Target, a STAS/SEC14 domain-containing protein from Lutibacter: MIISKYNQQTEILETEFTKDVTLEEIVNYIISIKENKIYHRFLKIKINATNSNFNFSVNDLKTIVIENDKLLEKYDFISDAIIVDNPRTTAISMLFQKLAEKNDKFRFNVFSSDEGASAWLENY

Starting design, a 74-residue minibinder: MSSSSSSKEKLYKFIERLFKENAEEEDGEITEEEREDREEKRKKIPKYIKAFKELLETDPELAEYFKELEKELD

In silico complex, binder last:
């Protein structure tokens, strides 16, 4: 399940991943951001994935990268921090980082704490 | 017999590299919160590698994830 709320004070899109997170949910999330017309063109995203499990395949991860690249056509830059708490979610997130960083308009980074993620995002 | 073992060793080293790279300092100035997060991640590396090896033995879909992506990342 994916729930998000834009924090107007910090200008961070605050997202929570809970339980099983499917390809469909991630793609719909990416499309909702792509179609949003009120977010800043330099978008900061913070994802709390500490209570979630990625329920998708290798090919699904490649699909996520493709949809992310389409999203990036609508923005000038996106910085995206994910907070993780277990080996599987951490490793899959780091693989996504390596695949997605080929796009110069996107920085994705993996953290163990909300404080670390928030501090990193303030550099953008 | 030994071919399977060699493949697993390469995958484990790839995963270890990913964890270490995520915990490494970037050049330049970082905040104390960023430094503390990196230190926490660094401390978890041995535990995470051990747990991940166990996951790969019980989750063949996860092992396939990393094998395919390792080939793509070169």
């Amino acid at each position: 399940m994916i729930i998000s709320k834009y924090n107007q004070q910090t200008e961070i899109l605050e997202t929570e991943f809970t339980k099983d997170v499917t390809l469909e949910e991630i793609v719909n999330y990416i499309i909702s951001i792509k179609e949003n017309k009120i977010y800043h063109r330099f978008l900061k995203i913070k994802i709390n994935a500490t209570n979630s499990n990625f329920n998708f395949s290798v090919n699904d991860l490649k699909t996520i990268v493709i949809e992310n690249d389409k999203l990036l056509e609508k923005y000038d830059f996106i910085s995206d921090a994910i907070i993780v708490d277990n080996p599987r979610t951490t490793a899959i997130s780091m693989l996504f980082q390596k695949l997605a960083e080929k796009n110069d308009k996107f920085r994705f980074n993996v953290f163990s704490s909300d404080e670390g993620a928030s501090a990193w995002l303030e550099n953008y | 017999m030994s071919s399977s073992s060699s493949s697993k060793e390469k995958l484990y080293k790839f995963i270890e590299r990913l964890f270490k790279e995520n915990a490494e300092e970037e050049d330049g100035e970082i905040t104390e919160e960023e430094r503390e997060d990196r230190e926490e991640k660094r401390k978890k590396i041995p535990k995470y590698i051990k747990a991940f090896k166990e996951l790969l033995e019980t989750d063949p879909e996860l092992a396939e994830y990393f094998k395919e992506l390792e080939k793509e990342l070169d």

The site centred on a target helix bearing P87, A91, M94, L95, K98 and L99. It was flanked by the region from F56 to K62 and by a strand and loop, R107 to S113, leading into the helix that carries G116, A119 and W120. All three binder helices touched the target.

All structures and outcomes here were computed, and none was measured. Each mutant was made from and compared with the baseline, the best design up to that point. Substitutions always refer to the binder.

The first mutant was D37V/L73D. Binder D37, in helix 2, lay against target F111 and G116 and hydrogen-bonded to target S112 and S113, including their backbone. Binder L73, in helix 3, rested on target K98. Adding these substitutions was predicted to make binding much weaker, and no reliable pose emerged. Valine cannot make the aspartate's hydrogen bonds, and a charge at 73 gives up nonpolar contact with the lysine's stem, so either could have been responsible.

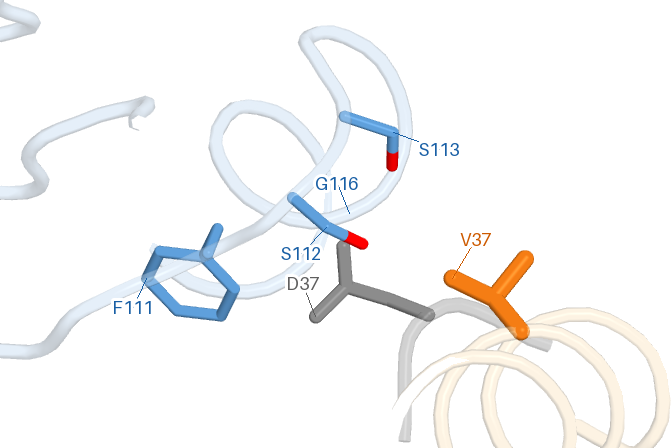
D37V overlaid on the baseline pose near target F111, S112, S113 and G116, with the old side chain gray, the new one orange and target residues blue. The close-ups each come from a single predicted structure, whose polar contacts are dashed; the discussion ignores those that don't recur across predictions.

In N22D/E72L, binder N22 of helix 1 had touched target M94 and hydrogen-bonded to the backbone of target V110, while binder E72 only grazed target L99. The predicted outcome was a large loss of affinity, with the binder's placement uncertain. Aspartate lacks asparagine's amide donor and may have been unable to keep the backbone bond, although E72L was not tested separately.

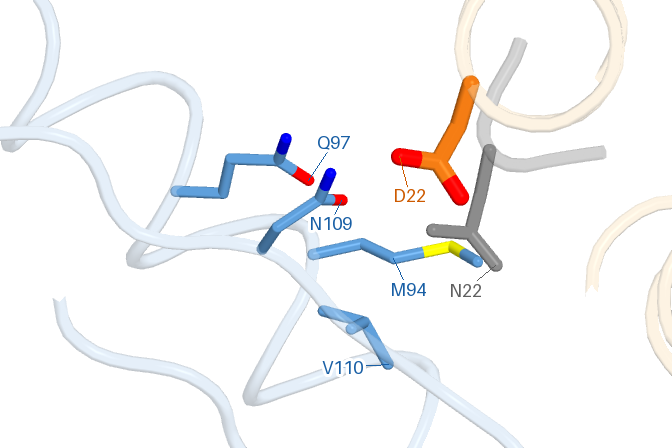
N22D with target M94, Q97, N109 and V110.

F52I/L69V reduced two hydrophobic side chains: binder F52 in helix 2, which sat on target A91, and binder L69 in helix 3, which sat on target L95 and L99. The model had this mutant binding much more tightly, and it became the baseline. I52 touched target P87 as well as A91, and V69 kept both leucine contacts. Binder E72 now packed against target L99 and made a backbone hydrogen bond to target K102. Smaller side chains may have let the helices settle closer while staying nonpolar, but the credit belonged to the pair.

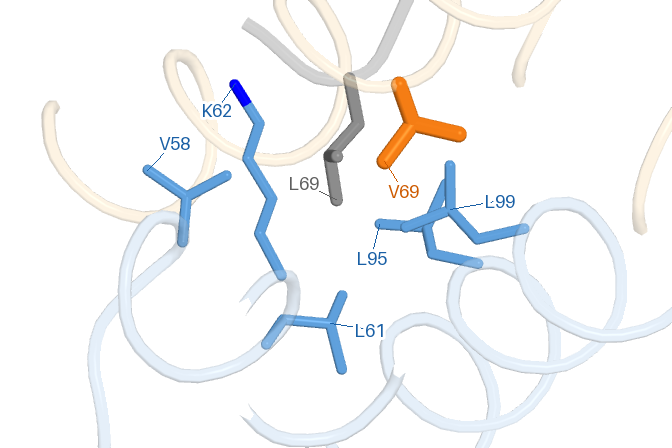
L69V with target V58, L61, K62, L95 and L99.

E33S/D37Y changed binder E33, which leaned on target E115 from helix 2, and the serine-binding D37. Adding the pair was expected to weaken binding greatly, and the complex could not be modelled with confidence. A tyrosine ring was probably too bulky for the spot beside target G116 and could not reproduce the carboxylate's bonds. Serine at 33 may also have been too short to reach the target.

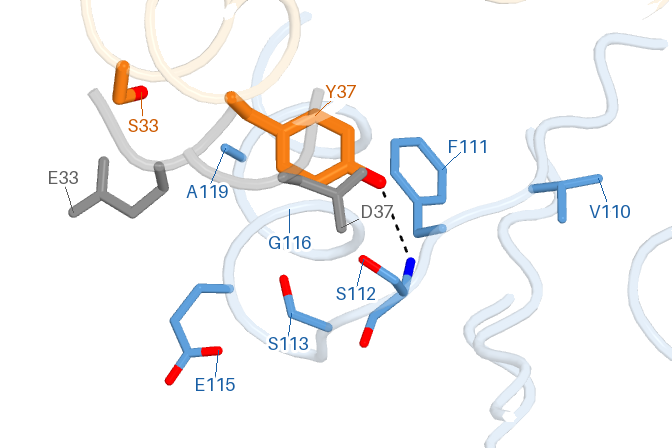
D37Y and E33S with target F111, S112, S113, E115 and G116.

I52K/E64A replaced binder I52, on target P87 and A91, and binder E64, which just brushed target V58. A large drop in affinity was predicted, without a dependable pose. The likelier cause was a lysine charge on a nonpolar patch close to target R88, given how little contact E64 had made.

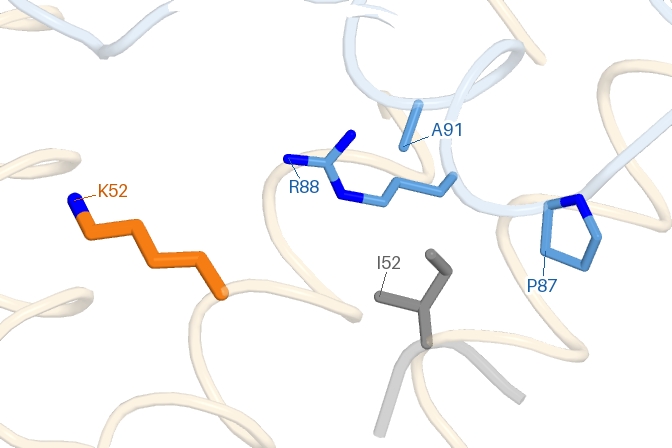
I52K overlaid on the baseline pose near target P87, R88 and A91.

For E34I/F66Y, binder E34 in helix 2 had covered target A119 and W120 and hydrogen-bonded to target N123. Binder F66 in helix 3 had covered target A91 and L95. In the prediction, the mutant bound far less tightly. I34 kept the packing without the hydrogen bond, and Y66 touched only L95. Binder Y65 lost its hydrogen bonds to the backbone of target F56 and S57, while binder D27 and E29 gained polar contacts with the target. The added hydroxyl at 66 may have displaced helix 3, though a beta-branched isoleucine could also have strained helix 2.

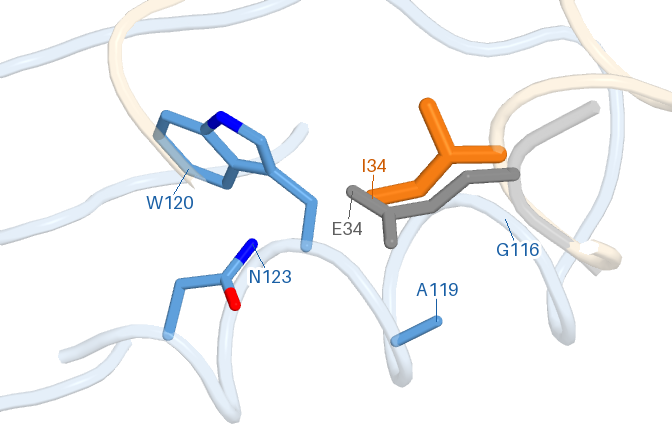
E34I with target G116, A119, W120 and N123.

L18W/F66M altered both binder L18, which lay across target M94, L95 and K98 from helix 1, and F66, on target A91 and L95. Together they were predicted to make binding much weaker, and no convincing pose was found. Tryptophan may have crowded the central target helix, while flexible methionine may have filled the ring's space poorly.

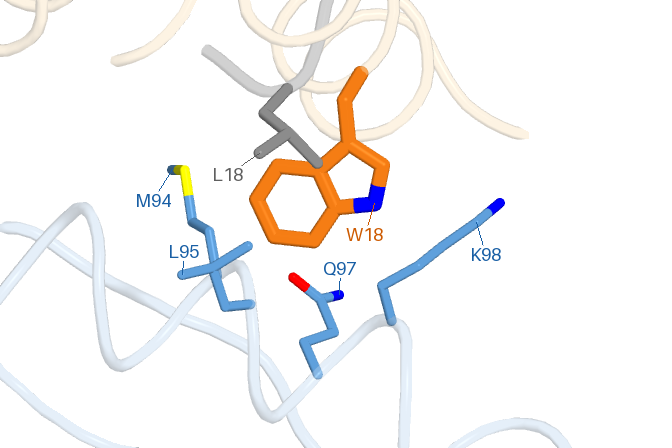
L18W with target M94, L95, Q97 and K98.

In F14V/D37E, binder F14 of helix 1 had packed against target L95, and D37 had held the target's serine loop. The computed outcome was a large loss of affinity and an uncertain pose. Glutamate kept the charge, but its extra methylene may have carried the carboxylate past its partners. Valine probably also fell short of L95.

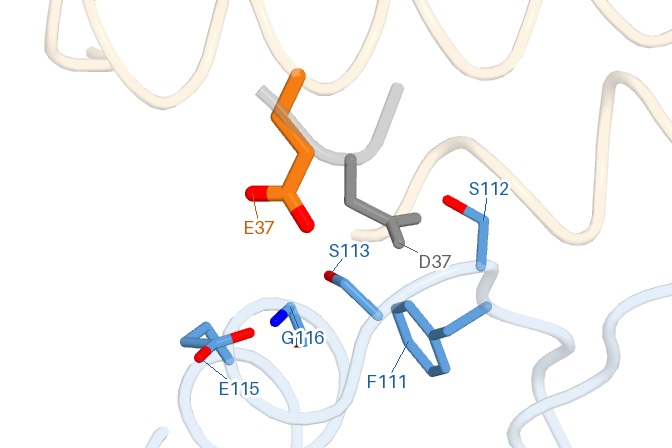
D37E overlaid on the baseline pose near target F111, S112, S113 and G116.

Y48I/Y65M removed two binder tyrosines. Y48, in helix 2, hydrogen-bonded to the backbone of target D85 and lay on target N86, P87 and T90. Y65, in helix 3, bonded to the backbone of target F56 and S57 and packed against those residues and V58, L61 and L95. The mutant was modelled as binding less tightly. I48 hardly reached T90. M65 kept F56, S57 and V58 and added target I92, but made no hydrogen bonds. Binder N22 also traded its bond to target V110 for one to Q97. Both tyrosines apparently supplied a combination of ring packing and hydrogen bonding that the replacements could not.

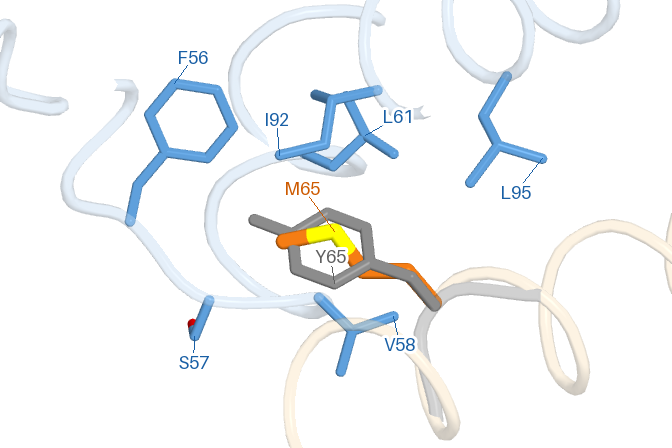
Y65M with target F56, S57, V58, L61, I92 and L95.

Y65K/L73D put charges in place of binder Y65, at the target's F56 region, and binder L73, on target K98. Adding them was predicted to weaken binding sharply, leaving no trustworthy pose. Lysine was probably a poor substitute for a ring among hydrophobic residues, and any attraction between D73 and K98 was evidently not enough to compensate.

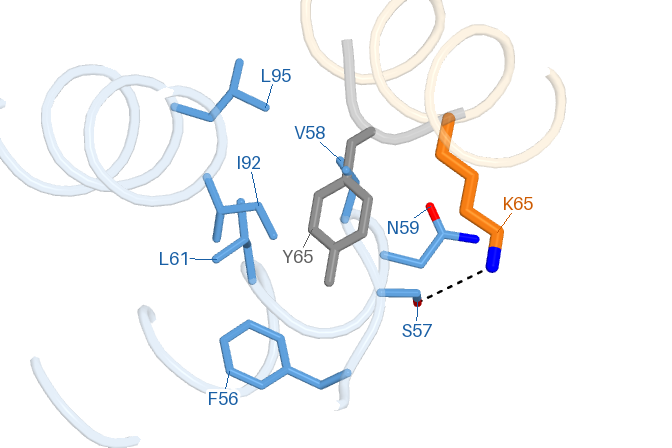
Y65K with target F56, S57, V58, L61 and L95.

F14R/D37E again changed binder F14, on target L95, and binder D37, at target S112 and S113. The predicted result was a large loss of affinity, with no settled placement. Arginine brought a charge to a nonpolar contact, but because this mutant shared D37E with F14V/D37E, neither showed what position 14 cost alone.

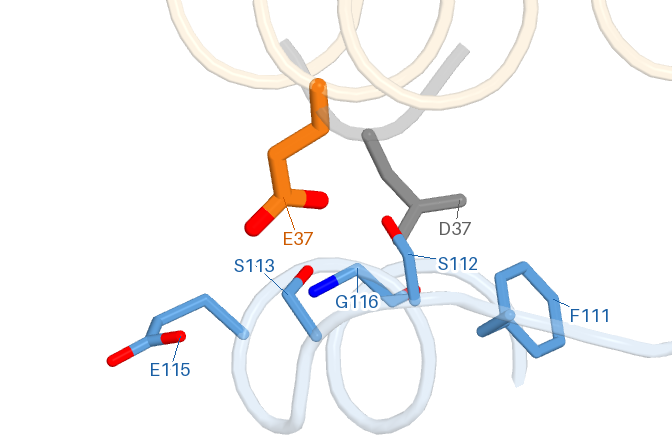
D37E overlaid on the baseline pose beside target S112, S113, E115 and G116.

F14Y/F66L changed two binder phenylalanines that met target L95, with F66 also touching A91. The mutant was expected to bind far less tightly. Y14 only skimmed target L95 and K98, and L66 kept L95 but lost A91. Binder Y65 again lost its backbone bonds to target F56 and S57. Since the same losses had accompanied F66Y, phenylalanine at 66 may have helped hold Y65 in position.

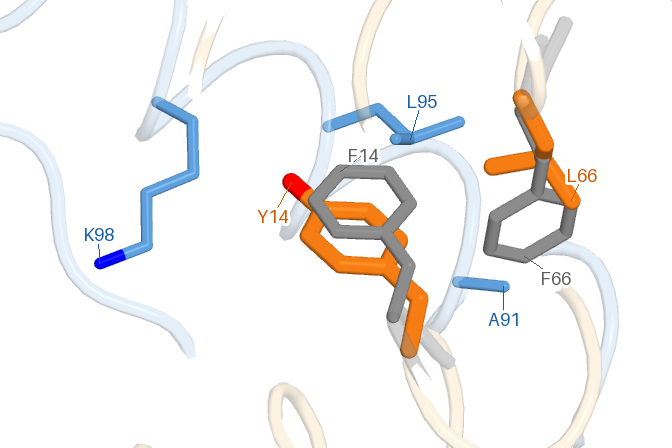
F66L and F14Y with target A91, L95 and K98.

Y48L/E61L replaced binder Y48, which spanned target D85 to P87 and T90, and binder E61, which had only marginal contact with target F56 and S57. The substitutions were predicted to make binding much weaker, and the pose was unresolved. Leucine, like isoleucine, lacked the tyrosine's reach and hydroxyl, which may explain part of the loss.

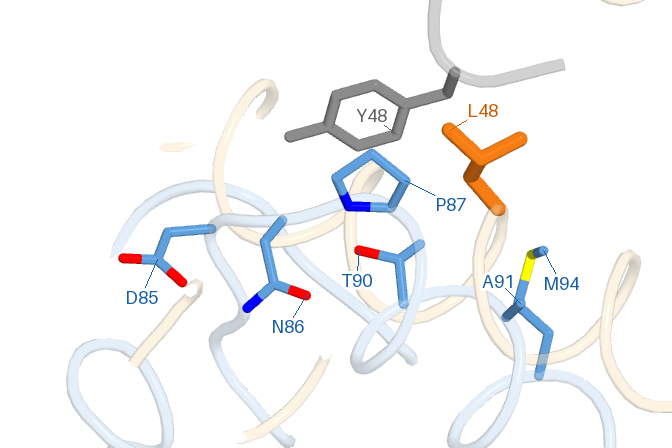
Y48L overlaid on the baseline pose near target D85, N86, P87 and T90.

In K41I/Y48L, both original helix 2 residues had hydrogen-bonded to target backbone, binder K41 at V110 and binder Y48 at D85. The prediction was a large loss of affinity, again without a reliable pose. Neither aliphatic replacement could donate a side-chain hydrogen bond, so the helix probably lost anchoring at both places.

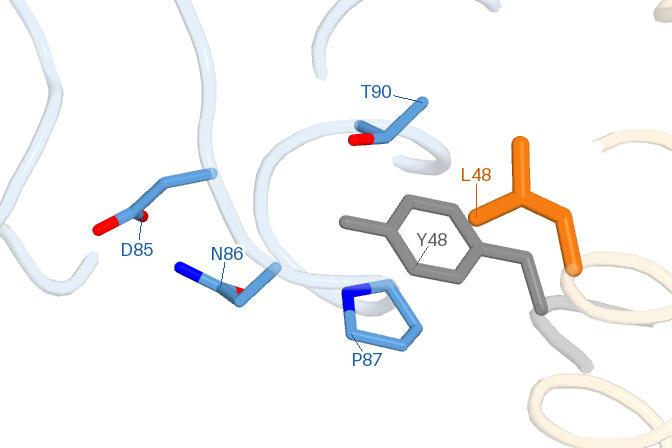
Y48L with target D85, N86, P87 and T90.

D37E/Y65K altered opposite flanks of the interface, where binder D37 gripped target S112 and S113 and binder Y65 gripped target F56 and S57. It was predicted to bind far less tightly and could not be placed with confidence. Each substitution had already appeared in mutants that fell sharply, consistent with both sites needing a precise fit.

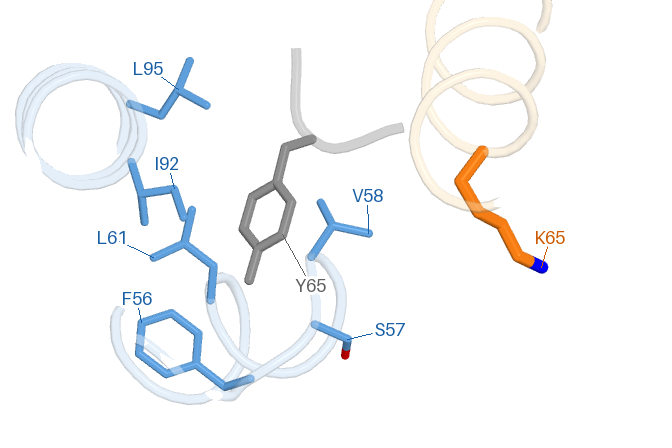
Y65K overlaid on the baseline pose near target F56, S57, V58, L61 and L95.

D37S/Y65M changed the same two binder residues and their backbone contacts. Adding this pair was predicted to make binding weaker. S37 scarcely touched target S113 and G116, and M65 again packed on target F56, S57, V58 and I92. Binder E33 and E34 lost contact with target E115 and W120, respectively. The loss was milder than with D37E/Y65K, perhaps because serine was small enough to avoid crowding and methionine preserved some nonpolar packing.

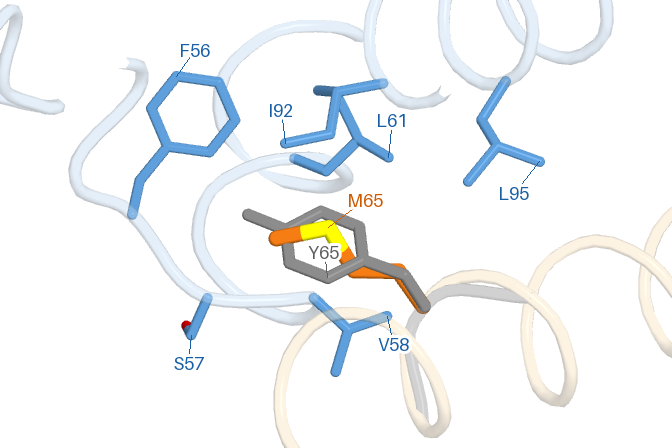
Y65M against target F56, S57, V58 and I92.

E25M/E34L replaced binder E25, a loop residue without a stable target contact, and binder E34, which lay on target A119 and W120 and bonded to N123. The predicted outcome was a gain of affinity, and the mutant became the baseline. M25 packed against target N109. L34 gave up the hydrogen bond but covered target G116 as well as A119 and W120. Added nonpolar contact probably outweighed the lost bond, though neither substitution was isolated. The earlier E34I result could have reflected its partner, F66Y, or isoleucine's poorer fit in a helix.

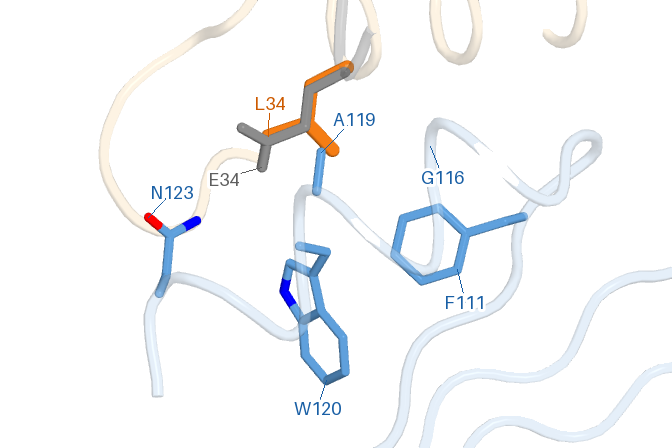
E34L with target F111, G116, A119, W120 and N123.

The best design overall was F52I/L69V/E25M/E34L, which had a confidently modelled interface and was predicted to bind much more tightly than the start.

Final sequence: MSSSSSSKEKLYKFIERLFKENAEMEDGEITEELREDREEKRKKIPKYIKAIKELLETDPELAEYFKEVEKELD

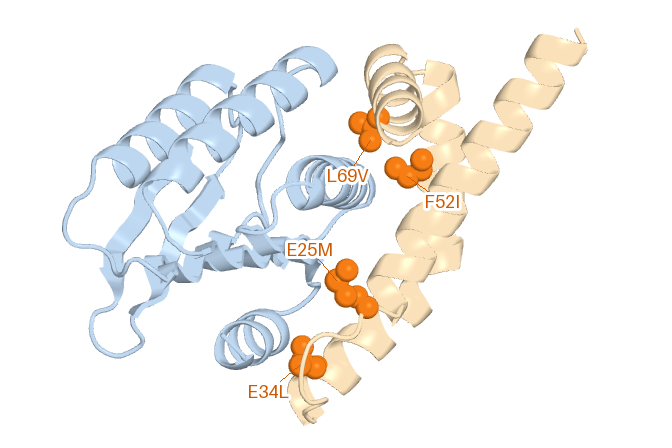
The whole final complex, with the target pale blue, the binder pale orange and side chains that differ from the start as orange spheres.

The predictions favored a nonpolar centre held between polar anchors. Binder F14, L18, F19, F66, V69 and L73 covered the central target helix, with I52 at its P87 end. The smaller isoleucine and valine did well together at 52 and 69, whereas every mutant that replaced F66 fell sharply. On the flank, leucine at 34 over target A119 and W120 was favored together with methionine at 25 on target N109.

The favored anchors were short side chains or tyrosines bonded to target backbone, plus one lysine: binder D37 at target S112 and S113, N22 and K41 at V110, Y48 at D85, and Y65 at F56 and S57. The predictions argued against removing these bonds, lengthening D37, enlarging L18, or placing charges at binder positions 14, 52, 65 and 73. Because every mutant carried two substitutions, each single-position preference remained an inference.